How does an antibody hold on to a surface of β-strands where lysines and acidic residues mingle with small polar and aromatic side chains? Any charged or polar group it buries gives up water and needs a partner in return. The target posing this problem is a bacterial transmembrane anchor protein, possibly just one domain of it.

Target: MKSDEVTVTLKPGEASEIKLEMLDKATVSYEWATDGVPVNHDTHGEPYNGPKGYYHSYSKAKQVKGDKGEFTAIFDGTHGWFWRNRSNRDVTITLKTKGEYLSVKRVI

Starting antibody Fv: VH: QVQLVESGGGVVQPGRSLRLSCAASGFTFSEDSMHWVRQAPGKGLEWVAIIISYGGFTYYADSVKGRFTISRDNSKNTLHLQMNSLRAEDTAIYYCARRAPPTSSSGGSKYNEVWGQGTTVTVSS VL: QSVLTQPPSVSEAPRQRVTISCSGSSSNIGFLLVNWYQQFPGKAPKLLIYYDDRRPSGVSDRFSGSKSGTSASLAISGLQSEDEAYYYCAAFDISRRIMVFGGGTKLTVL

Computed backbone of the complex, before any changes:
Amino acid sequence: MKSDEVTVTLKPGEASEIKLEMLDKATVSYEWATDGVPVNHDTHGEPYNGPKGYYHSYSKAKQVKGDKGEFTAIFDGTHGWFWRNRSNRDVTITLKTKGEYLSVKRVI
Amino acid sequence: QVQLVESGGGVVQPGRSLRLSCAASGFTFSEDSMHWVRQAPGKGLEWVAIIISYGGFTYYADSVKGRFTISRDNSKNTLHLQMNSLRAEDTAIYYCARRAPPTSSSGGSKYNEVWGQGTTVTVSS
Amino acid sequence: QSVLTQPPSVSEAPRQRVTISCSGSSSNIGFLLVNWYQQFPGKAPKLLIYYDDRRPSGVSDRFSGSKSGTSASLAISGLQSEDEAYYYCAAFDISRRIMVFGGGTKLTVL
């Protein structure tokens, strides 16, 4: 069981991704919030040994300031949060994670 | 309107089997995690079994492992609970429940959870 | 024996505030999200609070949830006679791989 807090700052138009390495059936809870600027997000997983380009979306939305939830990994892979800043201002995102994961990776 | 209707309850002797069904309507059944929860007379709630929609994973309470099997038939929008080797302590009202993931298209999420009205199982000699 | 521990009963006068505690462990409340359910006699449970502190549409803001460490709390302010019910906490438990309930708390409005 692990617990982490990660902060990401996105300039206008930028995207970033934070991923957890998770085994099949592992469960994690999370909460992220912006500093008040809305973002588009996709919480999704990509299997280590899956079809090219395949991913599964656990949750997604446009123009939101945060999300809170819990998911169970459906395969061995990387499971995490994609954000894109479509606004004209910088946005700072704080992500908190708790649960069954092996490591945290920054991607993009 | 989202609706869940349980059926298949009844009175049975210990050691026998029953199969419960939960008919779902008003939502996209294949996308939701489905649950069985029971409540013995005068007692609290007990989570019995879960089936996760997107992985087909099943989980069981220790009290029913090896005896109960949760399954779903997405073509008929039906959830099932096969109950084998029934015991007196399995006597309860059995509820099916749906947990929907949040859905948002304009910047908010809505959590939606729906329960049926239950079906009664009585295990007595 | 329920995995999560709640007081068997609580009572309070109308218009007052009551809290209902829920004690768990790091395998459930400490790492995973807490739901609260309200149940009237002869009725199915109704989701009252999800994800520790979120309210579904249609649930009064008199109900609030909170969590600290391995314990959660449901608060009900402005008590009304129609709040008399059983209240259950629940969370996913990693070691059991299933949701677990508290034993339930009967609320009496005096």
């Amino acid at each position: 069981m692990k617990s982490d807090e990660v902060t990401v700052t996105l300039k206008p138009g930028e995207a970033s991704e934070i991923k957890l390495e998770m085994l099949d059936k592992a469960t994690v809870s999370y909460e992220w919030a912006t500093d008040g600027v809305p973002v588009n997000h996709d919480t999704h997983g990509e299997p280590y040994n899956g079809p090219k380009g395949y991913y599964h979306s656990y949750s997604k939305a446009k123009q939101v300031k945060g999300d809170k939830g819990e998911f169970t990994a459906i395969f061995d892979g990387t499971h995490g949060w994609f954000w894109r800043n479509r606004s004209n201002r910088d946005v700072t995102i704080t992500l908190k994670t708790k649960g069954e994961y092996l490591s945290v990776k920054r991607v993009i | 309107q989202v609706q869940l209707v349980e059926s298949g309850g009844g009175v049975v002797q210990p050691g026998r089997s029953l199969r419960l069904s939960c008919a779902a309507s008003g939502f996209t059944f294949s996308e939701d995690s489905m649950h069985w929860v029971r409540q013995a007379p005068g007692k609290g709630l007990e989570w019995v079994a879960i089936i996760i929609s997107y992985g087909g994973f099943t989980y069981y309470a220790d009290s029913v492992k090896g005896r109960f099997t949760i399954s779903r038939d997405n073509s008929k929008n039906t959830l099932h609970l096969q109950m084998n080797s029934l015991r007196a302590e399995d006597t309860a009202i059995y509820y099916c429940a749906r947990r929907a993931p949040p859905t948002s298209s304009s910047g908010g999420s809505k959590y939606n959870e729906v329960w049926g009205q239950g079906t009664t199982v009585t295990v007595s000699s | 024996q329920s995995v999560l521990t709640q007081p068997p009963s609580v009572s309070e006068a109308p218009r007052q505030r009551v809290t209902i505690s829920c004690s768990g462990s790091s395998s459930n409340i400490g790492f995973l999200l807490v739901n609260w359910y309200q149940q009237f006699p002869g009725k199915a449970p109704k989701l009252l609070i999800y994800y520790d502190d979120r309210r579904p549409s249609g649930v009064s803001d008199r109900f609030s949830g909170s969590k600290s460490g391995t314990s959660a709390s449901l608060a009900i302010s402005g008590l009304q006679s129609e709040d008399e019910a059983y209240y259950y906490c629940a969370a996913f438990d990693i070691s059991r791989r299933i949701m677990v309930f508290g034993g339930g708390t009967k609320l009496t409005v005096l």

Binding effects are judged by computer, so every structure and outcome here is calculated, not measured. Numbering is sequential along each chain. Antibody residues carry VH or VL, and residues without that label are the target's. Each variant is compared with the reference, the best design up to that point.

## Variant 1

Q: What happens with VL G30F and VL L33E in CDR-L1, plus VL Y51F in CDR-L2?

A: The calculation strongly disfavors them and cannot place the antibody reliably. In the reference, VL L33 lies against S29, G69 and E70 and hydrogen-bonds to E70 through its backbone, while VL Y51 rests on K68 and G69. A glutamate beside E70 could be repelled, though the swaps beside K68 and K98 may contribute.

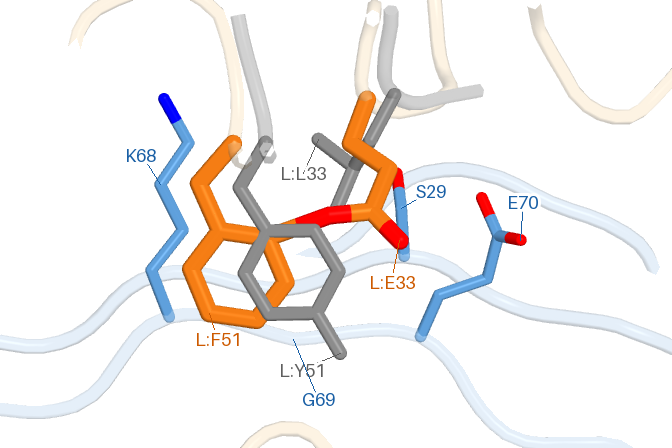
VL L33E and VL Y51F overlaid on the reference pose near S29, K68, G69 and E70, with old side chains gray, new ones orange and target residues blue. These views use one predicted model apiece and draw its polar contacts as dashes; some don't hold up in repeat predictions, and the text doesn't count them.

## Variant 2

Q: What about VH Y59F in CDR-H2, VH G108F in CDR-H3 and VL R97L in CDR-L3?

A: A large predicted loss follows, with no dependable pose. VL R97 forms a salt bridge with E100 and a hydrogen bond to the K25 backbone, and leucine can supply neither. That is a plausible cause, since the two VH positions have little or no target contact.

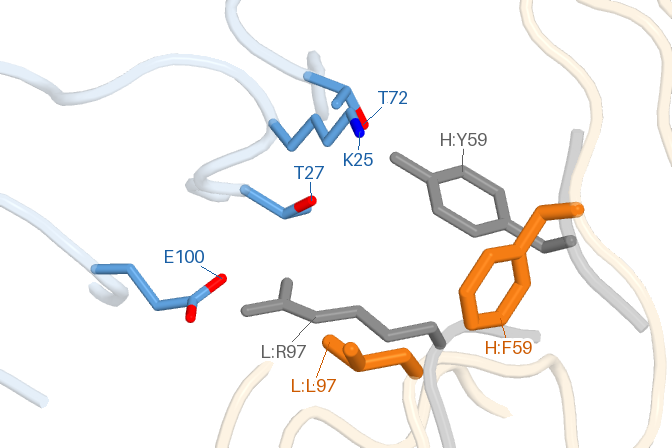
VL R97L and VH Y59F overlaid on the reference pose near K25, T72 and E100.

## Variant 3

Q: How do VL L32Y in CDR-L1 and VL I94L in CDR-L3 fare?

A: They are heavily disfavored, and the docking becomes uncertain. In the reference, VL L32 sits against T27 and E70, and VL I94 against M1 and E100. Tyrosine's bulk and hydroxyl may fit poorly, but the swaps are not tested separately.

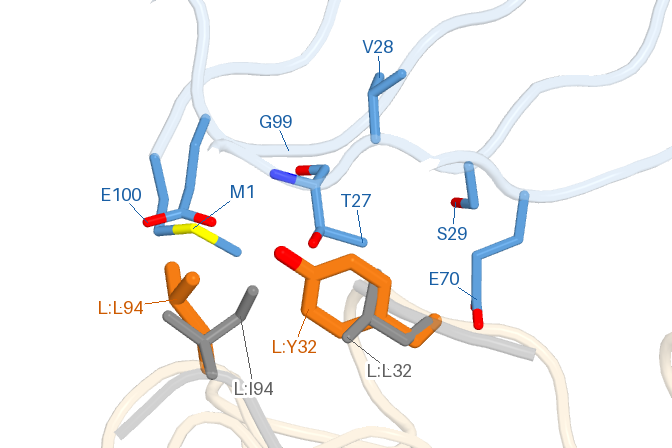
VL L32Y and VL I94L overlaid on the reference pose near M1, T27, E70 and E100.

## Variant 4

Q: What if VH G108L joins VL Y51R and VL R54I in CDR-L2?

A: The result is a predicted loss, and the antibody docks differently. VL Y51 gives up its backbone hydrogen bond to K68, and VL R54 its salt bridge to E31. None of the new residues keeps a steady contact, which suggests that CDR-L2 helps set the pose.

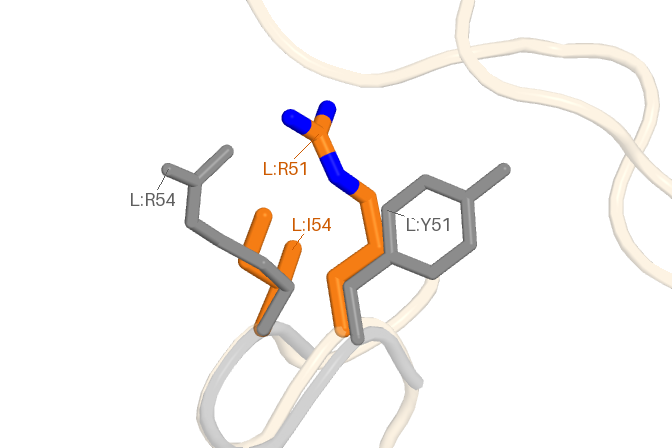
VL Y51R and VL R54I, with the old binder overlaid on the new pose and no target residue close enough to draw.

## Variant 5

Q: What comes of VH Y54I and VH F57L in CDR-H2, with VL G30A?

A: The calculation is essentially indifferent. VH Y54 lies against H56, Y58 and I74 and bonds to the T72 backbone, whereas isoleucine keeps only H56. VH L57 retains K25 but loses D24 and I74, and VL A30 still grazes K98. These aromatic rings appear replaceable, despite the contacts they make.

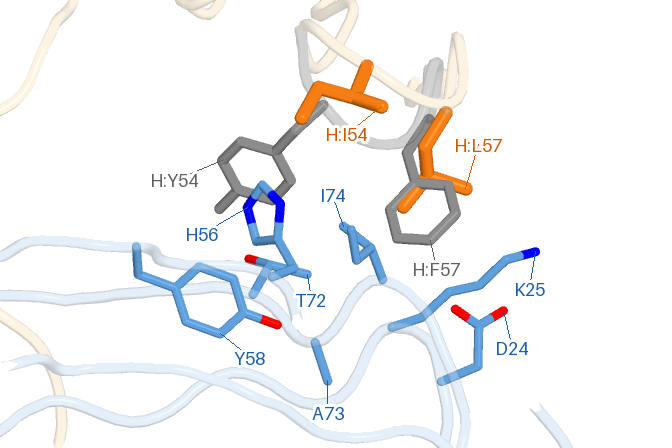
VH Y54I and VH F57L near D24, K25, H56, Y58, T72 and I74.

## Variant 6

Q: And VH Y54S with VH G107P in CDR-H3 and VL D52F in CDR-L2?

A: The predicted loss is large, and no trustworthy pose emerges. Phenylalanine cannot replace the salt bridge from VL D52 to K68. Serine also offers little surface to H56, and proline constrains the loop near V64, so the cause remains open.

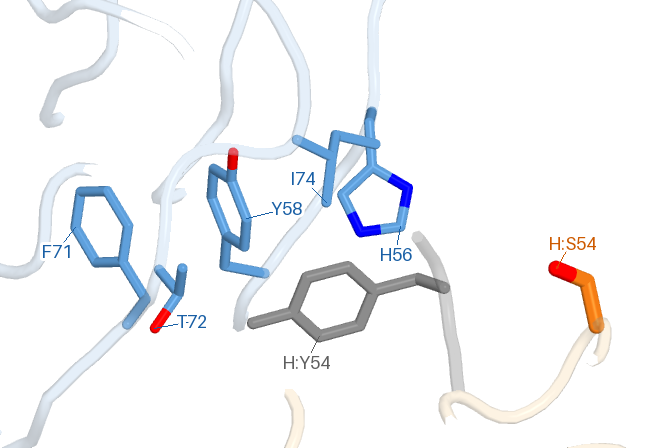
VH Y54S overlaid on the reference pose near H56, Y58, T72 and I74.

## Variant 7

Q: How does VH F57N do alongside VL F31Y and VL L33V in CDR-L1?

A: It is strongly disfavored, leaving the binding geometry unresolved. VL F31 nestles among M1, K2 and K98, where an added hydroxyl may lack a partner. Valine shortens the reach of VL L33 toward S29 and G69, and asparagine puts a polar group by I74. Any of these could matter.

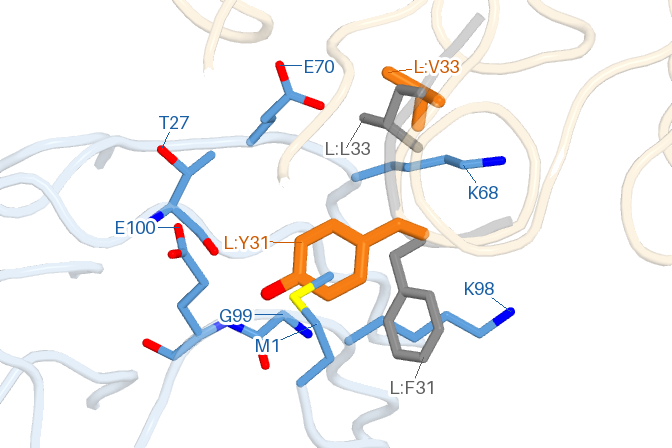
VL F31Y and VL L33V overlaid on the reference pose near M1, K68, E70 and K98.

## Variant 8

Q: What do VH T103G in CDR-H3 and VL L32F in CDR-L1 bring?

A: They bring a predicted gain, and this variant becomes the reference. VH T103 has no steady contact, while glycine brushes Y58, S59 and K60, perhaps letting the loop settle closer. VL F32 keeps T27 and E70 and adds M1, and neighboring VL L33 now reaches K68.

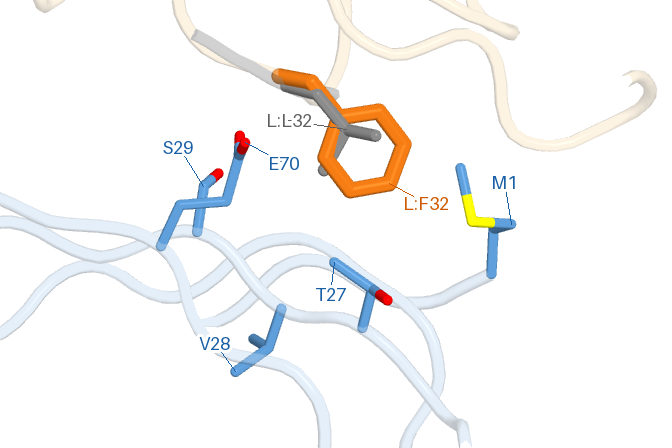
VL L32F near M1, T27 and E70.

## Variant 9

Q: What follows from VH D32Y in CDR-H1, VL F92R in CDR-L3 and the reversal VL F32L?

A: The calculation favors the set, which is carried forward as the reference. VL L32 gives up M1, VL R92 trades firm contact with T27 for light touches on T27, E70 and T72, and VH Y32 makes no steady contact. The swapped sites thus explain little, but VH S104 gains hydrogen bonds to D67 and K68, suggesting a better seated CDR-H3.

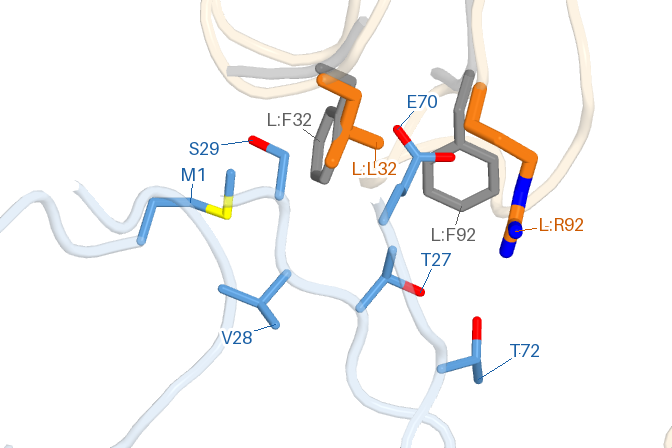
VL F32L and VL F92R near M1, T27, E70 and T72.

## Variant 10

Q: What about VL F31P in CDR-L1 with VL I94F in CDR-L3?

A: This pair gives a large predicted loss. Proline keeps M1, K98 and the backbone bond to S29, but loses K2 and G99. VL F94 adds T27 and G99, while VL L32 leaves T27, VH P102 leaves F71, and VH S105 loses its bond to H41. Reshaping this corner may shift the whole interface.

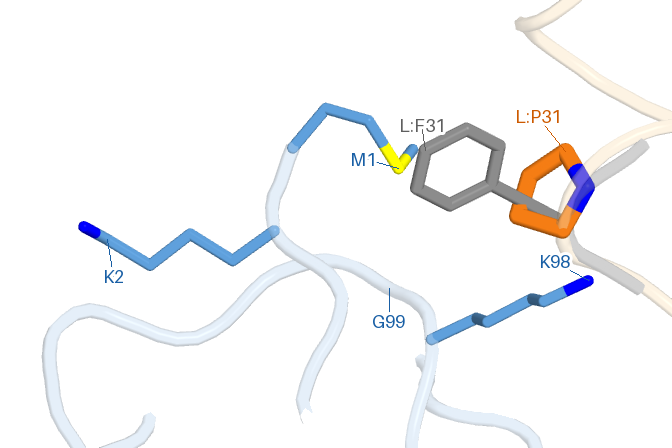
VL F31P near M1, K2, K98 and G99.

## Variant 11

Q: How does VH G103L fare with VL D53E in CDR-L2 and VL I94L?

A: The variant is disfavored. VL E53 preserves the K68 salt bridge, and VL L94 adds T27. VH G103 lies lightly against Y30, S59 and D67 to G69, but leucine meets H56 instead, and VH S104 loses its backbone bond to D67. The larger side chain probably displaces the loop.

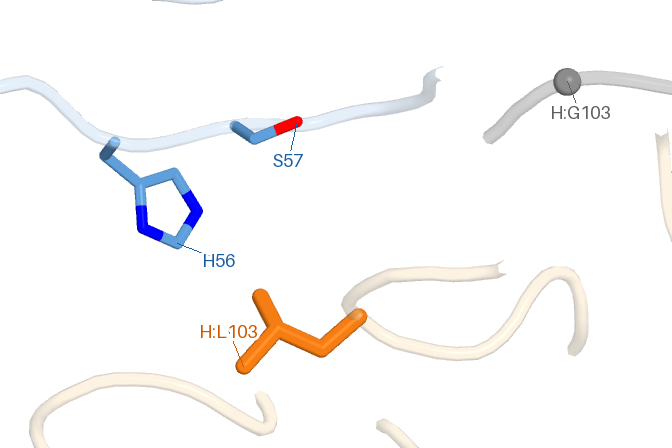
VH G103L near H56 and S57, with the old binder overlaid on the new pose.

## Variant 12

Q: And the smaller swap VH G103A, paired with VL G30D?

A: This too is a predicted loss. VL D30 gains a salt bridge and a backbone hydrogen bond with K98. VH A103, however, only skims S59, and VH S104 loses backbone bonds to D67 and K68. With threonine, leucine and alanine all appearing in less favored designs, the loop seems to prefer glycine here, although each comparison includes other swaps.

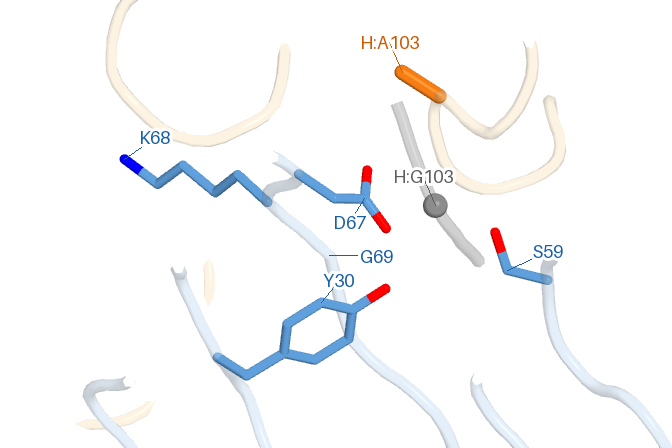
VH G103A near Y30, S59, D67, K68 and G69.

## Variant 13

Q: What happens with VH F57I, VH S104Y in CDR-H3 and VL R97Y?

A: The calculation disfavors them. VH I57 keeps I74 but loses K25 and T72. VH Y104 retains the main-chain bonds to D67 and K68, but not serine's side-chain bond to the K68 backbone. VL Y97 forfeits both the E100 salt bridge and the K25 bond, so lost polar pairing is a likely contributor.

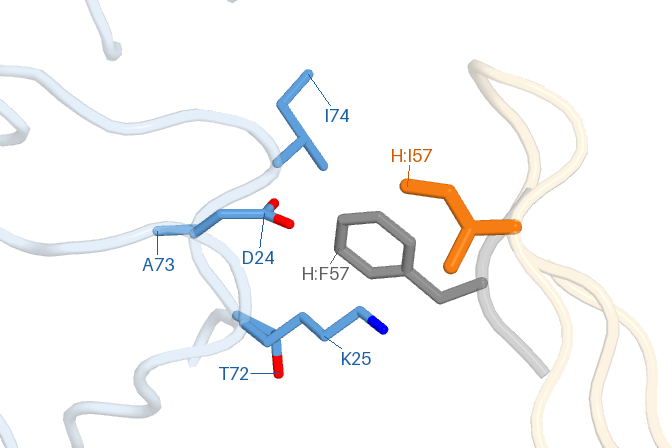
VH F57I near K25, T72 and I74.

## Variant 14

Q: What of VH F57V, VH S105V in CDR-H3 and VL I94K?

A: Predicted binding falls sharply. VH V57 holds only I74. VH V105 still touches V64 and D67 but loses the hydrogen bonds to H41 and D67, including the backbone one. VL K94 stays against M1 and E100 without forming a salt bridge, so its charge may go uncompensated.

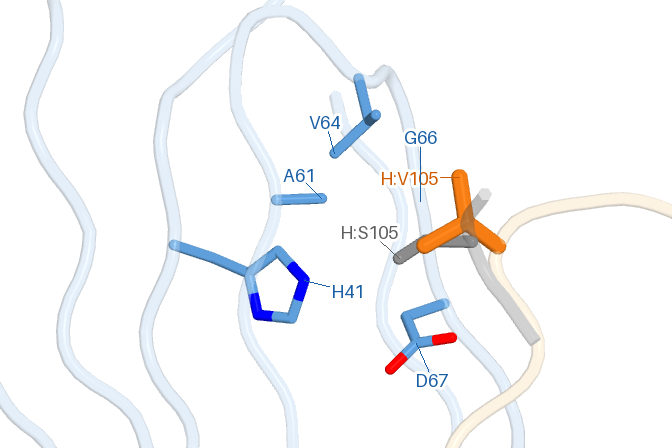
VH S105V near H41, V64 and D67.

## Variant 15

Q: How do VH Y59R, VH S105I and VL Y51I compare with the reference?

A: They amount to a predicted loss. VH R59 gains a bond to the K25 backbone, and VH I105 exchanges side-chain hydrogen bonds for contact with H41 and A61. VL I51 loses G69 and the backbone bond to K68, and the salt bridges from VL D53 to K68 and VL R54 to E31 disappear. Disruption of CDR-L2 plausibly outweighs the additions.

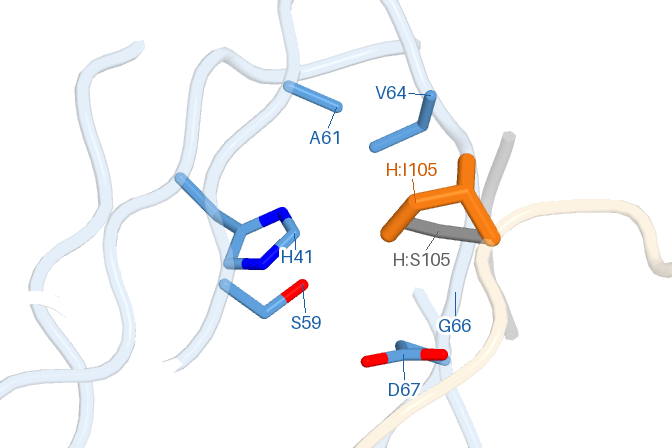
VH S105I near H41, A61, V64 and D67.

## Variant 16

Q: What do VH Y59F and VH S105A do together?

A: They leave the prediction about level, and the reference stays. VH F59 rests more firmly on K25. VH A105 loses the side-chain bonds to H41 and D67, yet keeps V64 and the backbone bond to D67. Small size may matter more here than the hydroxyl.

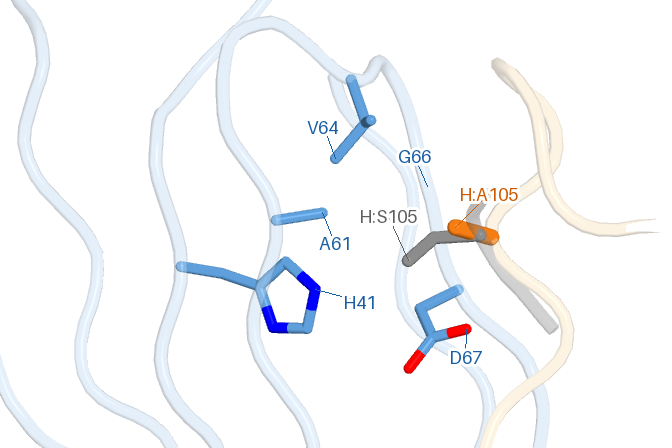
VH S105A near H41, V64 and D67.

## Variant 17

Q: What results from VH S106G in CDR-H3 with VL I94L and VL M99L in CDR-L3?

A: The calculation favors this variant, making it the reference. VL L94 adds T27 to its contacts with M1 and E100. VH G106 grazes V64 where serine grazed K60 and A61, and VL M99L involves no steady contact. Since VL I94L also appears in disfavored variants, it cannot be credited alone.

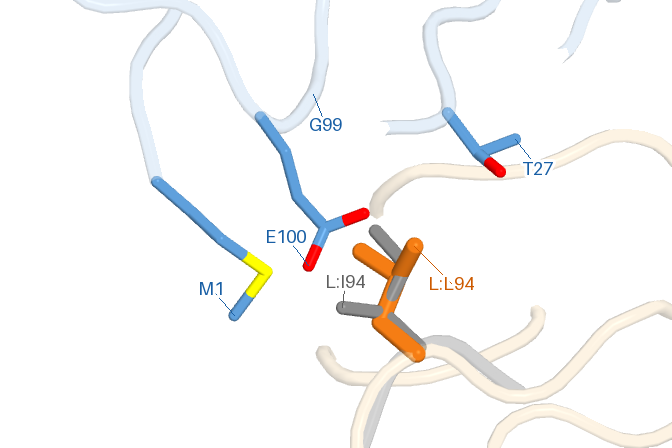
VL I94L near M1, T27 and E100.

## What the target wants

Variant 17 is the best design overall, with a confidently modelled interface and a large predicted gain over the start. It carries VH D32Y, T103G and S106G, and VL F92R, I94L and M99L.

Final design: VH: QVQLVESGGGVVQPGRSLRLSCAASGFTFSEYSMHWVRQAPGKGLEWVAIIISYGGFTYYADSVKGRFTISRDNSKNTLHLQMNSLRAEDTAIYYCARRAPPGSSGGGSKYNEVWGQGTTVTVSS VL: QSVLTQPPSVSEAPRQRVTISCSGSSSNIGFLLVNWYQQFPGKAPKLLIYYDDRRPSGVSDRFSGSKSGTSASLAISGLQSEDEAYYYCAARDLSRRILVFGGGTKLTVL

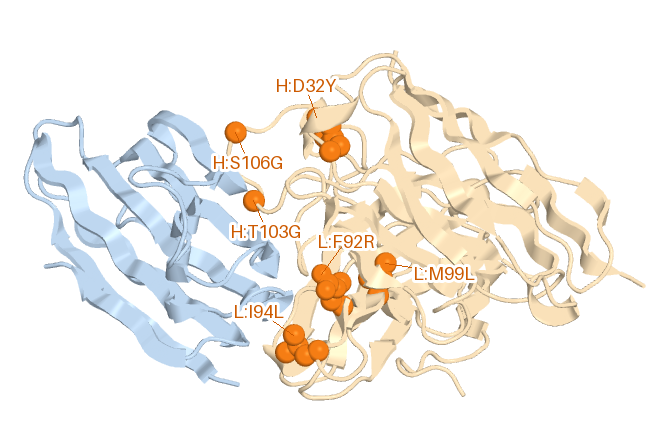
The final complex, with the target pale blue, the antibody pale orange and side chains that differ from the start as orange spheres.

The predictions favor a binder that pairs with the strand from D67 to E70, using the backbones of VH P102, VH S104, VH S105, VL L33 and VL Y51. In CDR-H3 they favor glycine at VH 103 and small residues at VH 104 to 106. They also favor matched charges: acids at VL 52 and 53 for K68, VL R54 for E31, and VL R97 for E100.

Nonpolar contact in the favored designs comes from VL F31 among M1, K2 and K98, from leucines at VL 32, 33 and 94, and from VL Y51 against K68 and G69. VH 54 and 57 appear more tolerant, accepting isoleucine and leucine respectively.

Because the swaps come in groups, each warning is an inference. The predictions argue against adding bulk at VH 103 to 105, placing an acid beside E70, replacing VL F31 or VL Y51, and removing the charges that pair with K68, E31 and E100.